Client: The target is UPF0102 protein Pan44_44220, from bacteria: MNPRGWLTRLLGDEGERIAARHLKSKGYRILARQARSRLGEIDLIARDRDVIVFVEVKSRRDQREGSPAEAVDRRKQRKLTQLALGWLKTRRLLGHPARFDVIAIRWDADGKPDIKHEQSAFDAADLGQMY

The starting design is a 90-residue minibinder: SLSEDEFLPFYVEPYPGYTEEEARREQRERFKEFLRQMHEDTGMSREEVAELVTEALRKRFEEEGDEMGVLSLEDFERVLRLLAAGRLDQ

Consultant: All the structures and binding effects I describe are computed, and none is measured.

Client: How does mutating the binder's Ser3 to Asn and Asp41 to Glu alter the interaction?

Consultant: The predicted interaction is essentially unaltered, so the starting design remains the reference. Position 3 has no lasting contact either way. In a shifted pose, the longer Glu41 still lies against target Trp6 but loses the aspartate's hydrogen bonds to that residue and the Met1 backbone. A new salt bridge between binder Glu67 and target Lys24 may compensate.

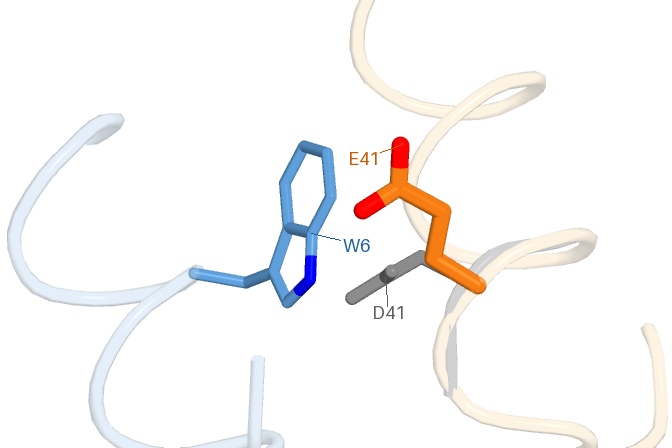
Asp41 to Glu near target Trp6, with the old binder laid onto the new pose, the old side chain gray, the new one orange and target residues blue. Throughout, dashed lines are the polar contacts of just the one model drawn; only those that persist from model to model count as bonds in the text.

Client: Do Glu13 to Ser, Gln37 to Glu, Ser72 to Thr and Leu83 to Phe reduce binding?

Consultant: No, they increase predicted binding, and this variant becomes the reference. Glu13 rests on target Leu31, whereas the smaller serine only grazes Arg29, Ile30 and Leu31. Position 37 stays against target Trp6, and positions 72 and 83 remain out of contact. The binder repositions, and its Arg60 now meets target Arg17, hydrogen-bonds to the Leu11 backbone and escapes the like charge of Lys24. No single mutation can take the credit.

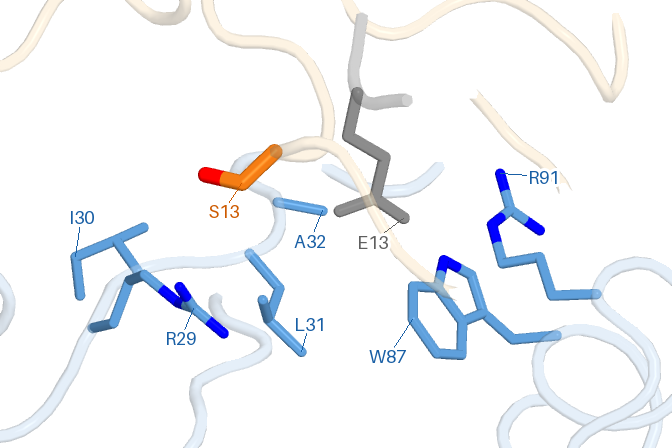
Glu13 to Ser, with target Arg29, Ile30, Leu31 and Ala32.

Client: Should I prioritize a variant with Glu6 to Lys, Met38 to His, Ala56 to Arg and Arg60 to Asn?

Consultant: No, predicted binding falls sharply, and no reliable bound arrangement emerges. In the reference, Glu6 skims target Arg36, Met38 covers Pro3 and Trp6, Ala56 meets Leu7, and Arg60 lies along Leu11 and Arg17. Polar or charged replacements at 38 and 56 plausibly disrupt a hydrophobic surface, though the four effects cannot be separated.

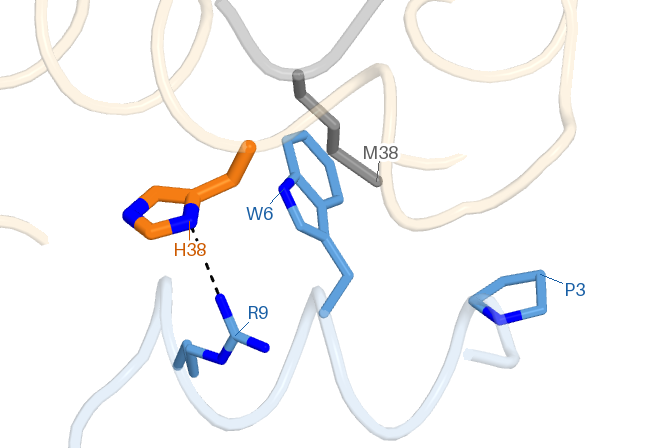
Met38 to His, with target Pro3, Trp6 and Arg9.

Client: What is the impact on the bound state of Glu6 to Leu, Glu37 to Gln, Met38 to Arg and Asp66 to Tyr?

Consultant: It is predicted to be greatly destabilised, again without a credible placement. Glu6 and Asp66 are peripheral in the reference, brushing target Arg36 and Lys24, while Glu37 and Met38 both sit against target Trp6. Both collapses replace Met38, hinting that this spot needs a nonpolar side chain.

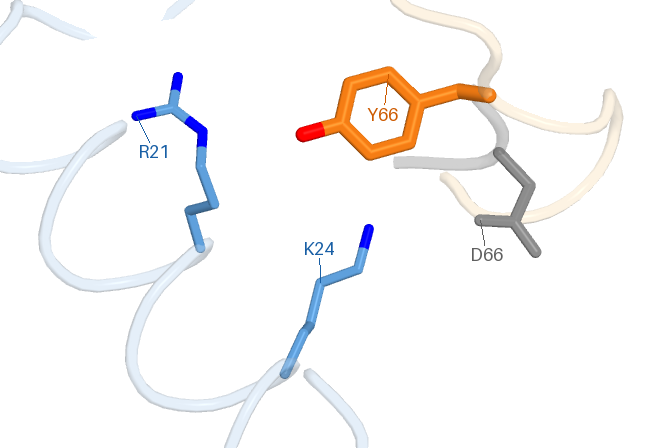
Asp66 to Tyr near target Arg21 and Lys24, with the variant laid onto the earlier design's pose.

Client: Do Leu8 to Arg and Val49 to Ile leave affinity intact?

Consultant: Predicted affinity actually increases, making this the new reference. Leu8 only skirts target Arg9 and Gln34, but Arg8 forms a backbone-to-backbone hydrogen bond with target Arg36. Binder Phe7 also settles against target Ser37, Leu83 and Gly86, although binder Thr42 leaves target Pro3. Position 49 stays out of contact. Since the new bond uses the main chain, I suspect loop placement matters more than arginine's charge.

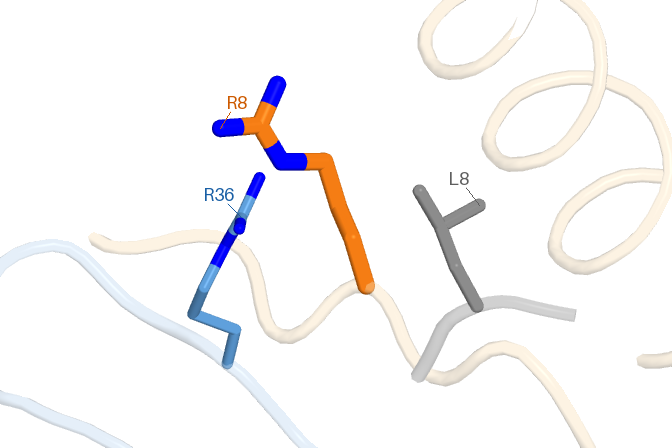
Leu8 to Arg near target Arg36, with the old binder laid onto the new pose.

Client: Is Val12 to Ile with Glu37 to Gln a gain or a loss for binding?

Consultant: A predicted loss, so the reference stands. Glu37 now has a salt bridge with target Arg36, which neutral glutamine cannot keep, though it still meets Trp6. Isoleucine, like valine, scarcely reaches target Leu31. Nearby, binder Phe10 loses contact with target Arg9 and Gln34, along with its backbone hydrogen bond to Arg33. Either mutation could be responsible.

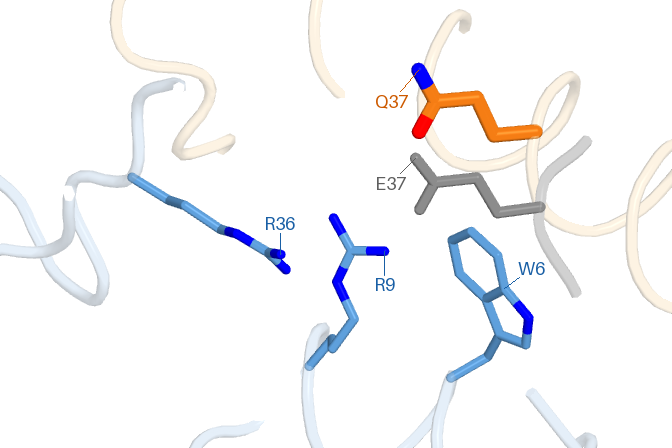
Glu37 to Gln, with target Trp6, Arg9 and Arg36.

Client: How does Tyr18 to Gln alter the interaction?

Consultant: The modelled interaction is enhanced, and this becomes the reference. Tyr18 leans on target Arg91, whereas glutamine has no stable partner. However, binder Pro16 now nestles against target Arg47, Ile52 and Leu93. Removing the ring may let the loop settle there, apparently outweighing other losses, including binder Gly17's backbone hydrogen bond to target Arg92.

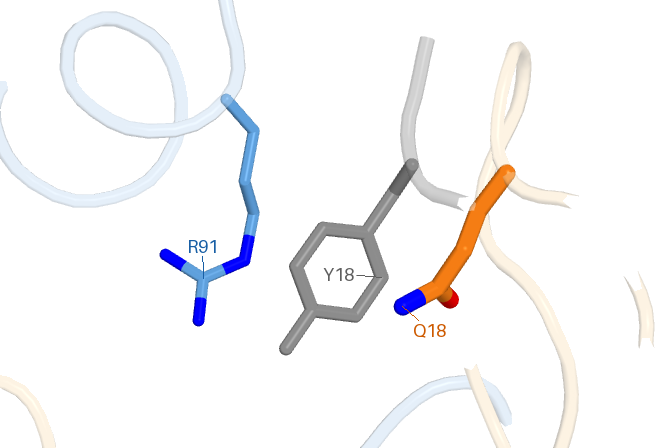
Tyr18 to Gln, with target Arg91.

Client: Do Pro9 to Leu and Leu52 to Lys reduce binding?

Consultant: Yes, predicted binding is reduced, and neither is kept. Pro9 contacts target Ala32 and Ala35, while leucine keeps only Ala35, and binder Phe7 loses target Gly86. Leu52 makes a hydrophobic contact with target Leu7 that charged lysine hardly maintains. Both changes could contribute.

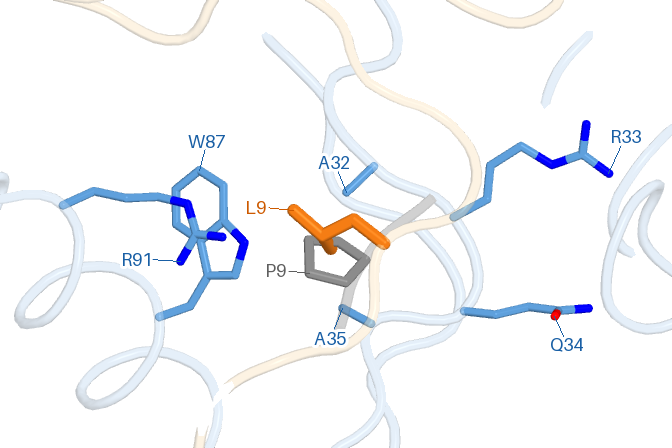
Pro9 to Leu, with target Ala32, Arg33, Gln34 and Ala35.

Client: Should I prioritize Met38 to Pro with Leu52 to Val?

Consultant: No, computed binding falls steeply. Pro38 gives up methionine's contacts with target Pro3 and Trp6, and the shorter Val52 only just reaches Leu7. The binder shifts, its Glu37 leaves target Trp6, and its Asp41 loses the hydrogen bonds to target Met1 and Trp6. Proline lacks a backbone NH and probably distorts the binder's first helix, which would explain the neighbouring losses.

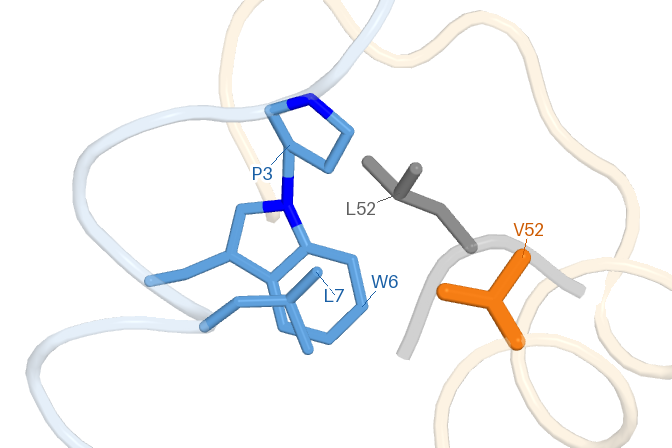
Leu52 to Val, with target Pro3, Trp6 and Leu7.

Client: How would you characterise the bound state with Val12 to Arg and Tyr15 to Lys?

Consultant: It is strongly destabilised in the prediction. Tyr15 lies against target Trp87, Arg91 and Leu93, and lysine holds none of them. Arg12 loses even valine's light touch on target Leu31. The binder moves, pulling its Phe7 off target Ala35, Ser37 and Leu83. Losing the aromatic ring and adding positive charges near an arginine-rich surface are both plausible causes.

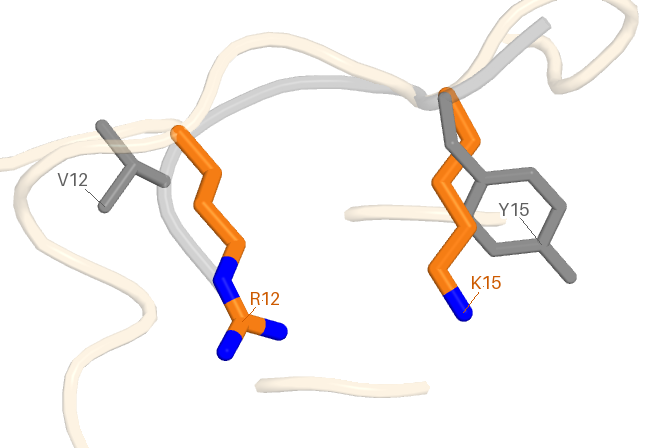
Tyr15 to Lys and Val12 to Arg, with the old binder laid onto the new pose and no target residue close enough to draw.

Client: Is affinity intact after Pro9 to Leu and Ala56 to Val?

Consultant: No, expected affinity drops heavily. Val56 keeps alanine's contact with target Leu7 and adds Leu11, but Leu9 loses both target Ala32 and Ala35. Binder Phe7 also leaves target Ser37, Leu83 and Gly86. Both Leu9 variants loosen Phe7, suggesting that leucine disturbs this loop, although crowding by Val56 remains possible.

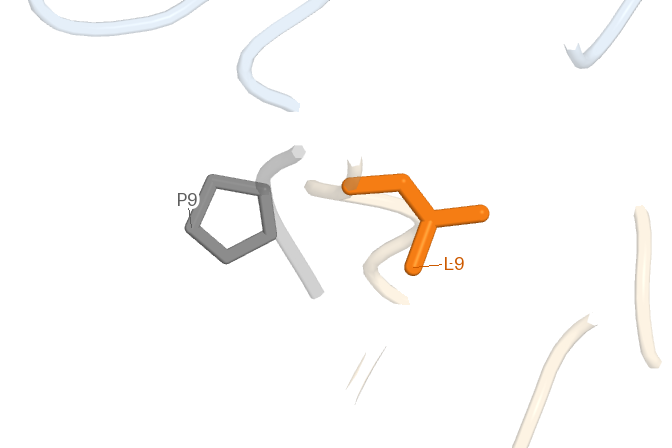
Pro9 to Leu, with the old binder laid onto the new pose and no target residue near enough to show.

Client: Is Val12 to Leu alone a gain or a loss?

Consultant: Seemingly neither: predicted binding is level, and the reference stays. Valine brushes target Leu31, and leucine brushes Leu31 and Ala32. The extra carbon finds no firm contact.

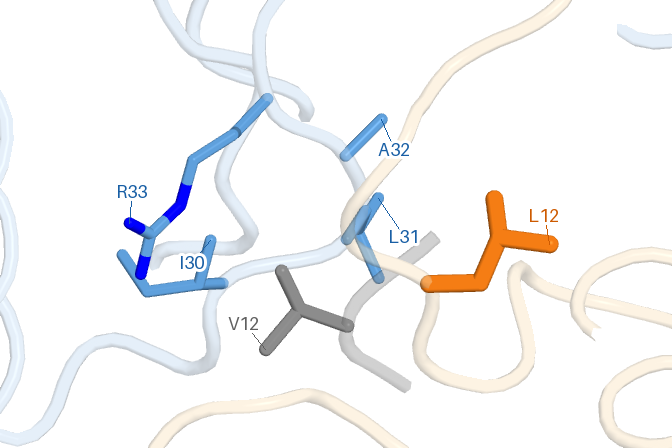
Val12 to Leu, with target Ile30, Leu31, Ala32 and Arg33.

Client: How do Leu57 to Ile and Met68 to Phe alter the interaction?

Consultant: They leave the predicted interaction about the same and are not carried forward. Isoleucine preserves leucine's hydrophobic contact with target Leu10. Phe68 rests on target Leu11, where methionine only grazes Leu10, Leu11 and Arg33, but that firmer contact brings no evident benefit.

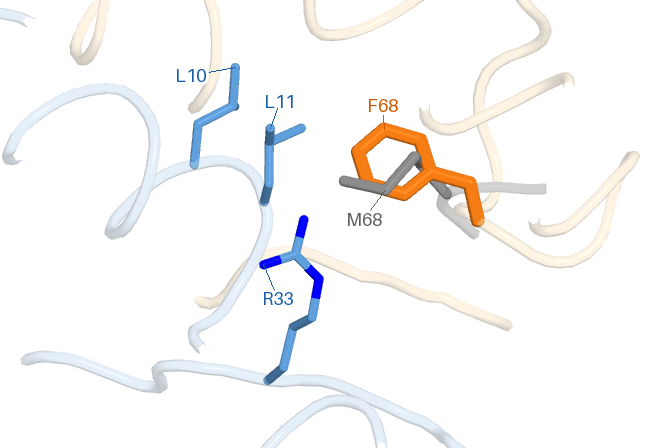
Met68 to Phe, with target Leu10, Leu11 and Arg33.

Client: Do Ser3 to Trp, Glu4 to Trp, Asp5 to His and Phe10 to Asp reduce binding?

Consultant: Yes, modelled binding weakens, so the reference is unchanged. Positions 3 to 5 go from no lasting contact to touching target Arg38, Ser37 and Arg36 respectively, with only Trp4 doing so firmly. Phe10 lies against target Leu10 and Arg33 and shares a backbone hydrogen bond with Arg33. Aspartate loses that bond and retains only glancing contacts, while binder Phe7 loses target Ala35. Replacing the hydrophobic ring with a small charged group is the likeliest cause, though it is not isolated.

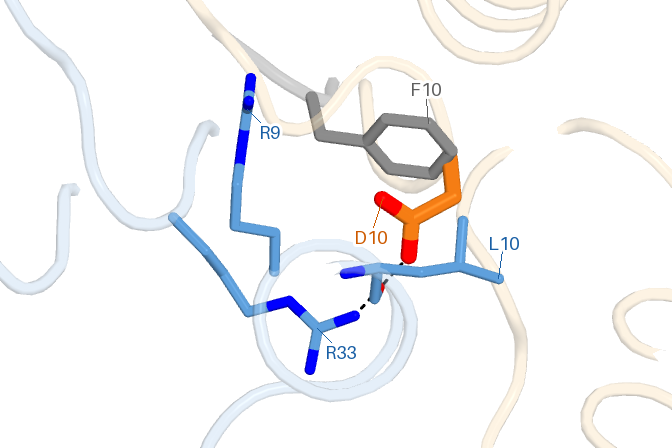
Phe10 to Asp near target Arg9, Leu10 and Arg33, with the old binder laid onto the new pose.

Client: Should I prioritize Pro9 to Gly with Val12 to Leu?

Consultant: Yes, predicted binding rises, and this becomes the reference. Glycine trades proline's contacts with target Ala32 and Ala35 for faint ones with Arg33 and Gln34. Leu12 goes well beyond valine's light touch, lying against target Ile30 and Arg33 and forming a backbone-to-backbone hydrogen bond with Leu31. Binder Glu4, Phe10 and Tyr11 gain target Leu39, Gln34 and Ala32 respectively. Leu12 alone makes no difference, so glycine's flexibility may be what lets the loop align with the target's strand. Glycine is untested by itself.

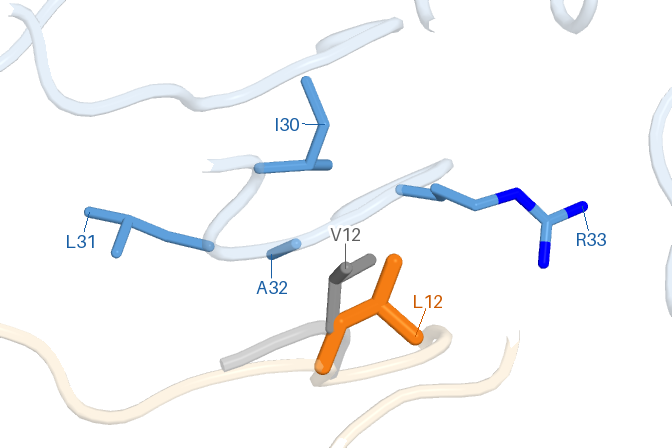
Val12 to Leu in the variant containing Gly9, with target Ile30, Leu31, Ala32 and Arg33.

Client: What do Glu4 to Phe and Phe34 to Tyr do to the bound state?

Consultant: Its predicted stability is much the same, so the reference holds. Tyr34 keeps phenylalanine's contacts with target Trp6 and Leu10, and its hydroxyl allows a hydrogen bond to the Trp6 backbone. However, Phe4 loses glutamate's contact with target Leu39, and binder Glu64 loses its salt bridge to target Arg17. These changes may cancel out.

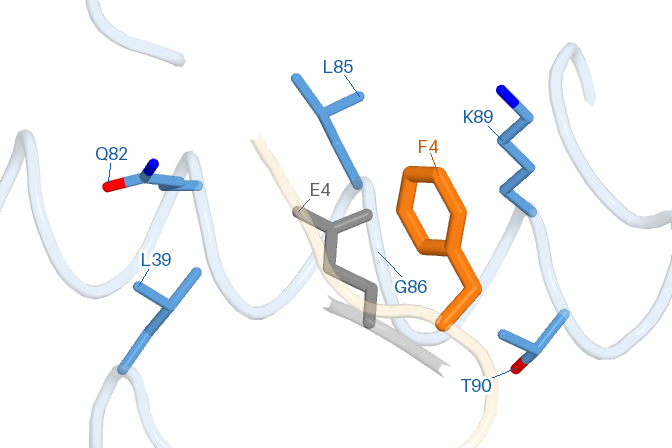
Glu4 to Phe, with target Leu39, Gln82, Leu85 and Gly86.

Client: Which design is best overall?

Consultant: The variant that introduces Gly9 with Leu12, which is predicted to bind far better than the start and has a confidently modelled interface. It also carries Arg8, Ser13, Gln18, Glu37, Ile49, Thr72 and Phe83.

Its sequence is: SLSEDEFRGFYLSPYPGQTEEEARREQRERFKEFLREMHEDTGMSREEIAELVTEALRKRFEEEGDEMGVLTLEDFERVLRLFAAGRLDQ

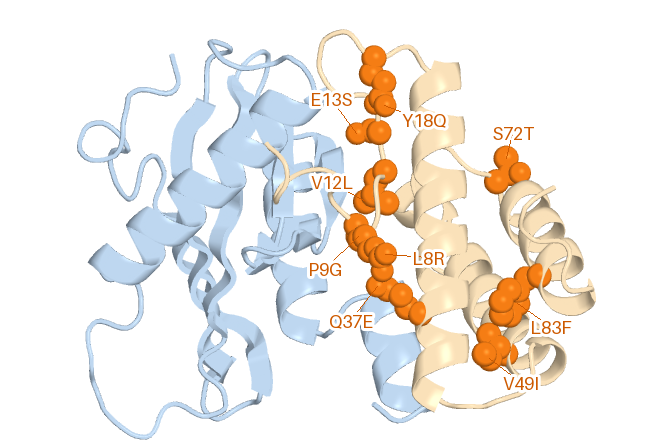
The final complex, with the target pale blue, the binder pale orange and side chains that differ from the start as orange spheres.

Client: What does this target want from a binder?

Consultant: The predictions favor an extended loop along the target's strand, with backbone hydrogen bonds from binder positions 8, 10 and 12 to target Arg36, Arg33 and Leu31. Glycine at 9 with leucine at 12 suits that arrangement. They favor aromatics at binder positions 7, 11 and 15 around target Trp87, another at 10 against Leu10 and Arg33, and proline at 16 beside Ile52 and Leu93. At 18, glutamine is preferred to tyrosine.

Against the target's Pro3, Trp6, Leu7 and Leu10, they favor hydrophobic binder residues: Phe31, Phe34, Met38, Leu52, Ala56 and Leu57. Around the edges, binder Glu26, Glu37, Glu64 and Glu67 pair with target Arg91, Arg36, Arg17 and Arg21, and Lys24.

Though the evidence comes from combined mutations, the predictions disfavor replacing Met38 or Leu52, putting leucine at 9, removing the charge at 37, and placing charged residues at 10, 12, 15 or 56.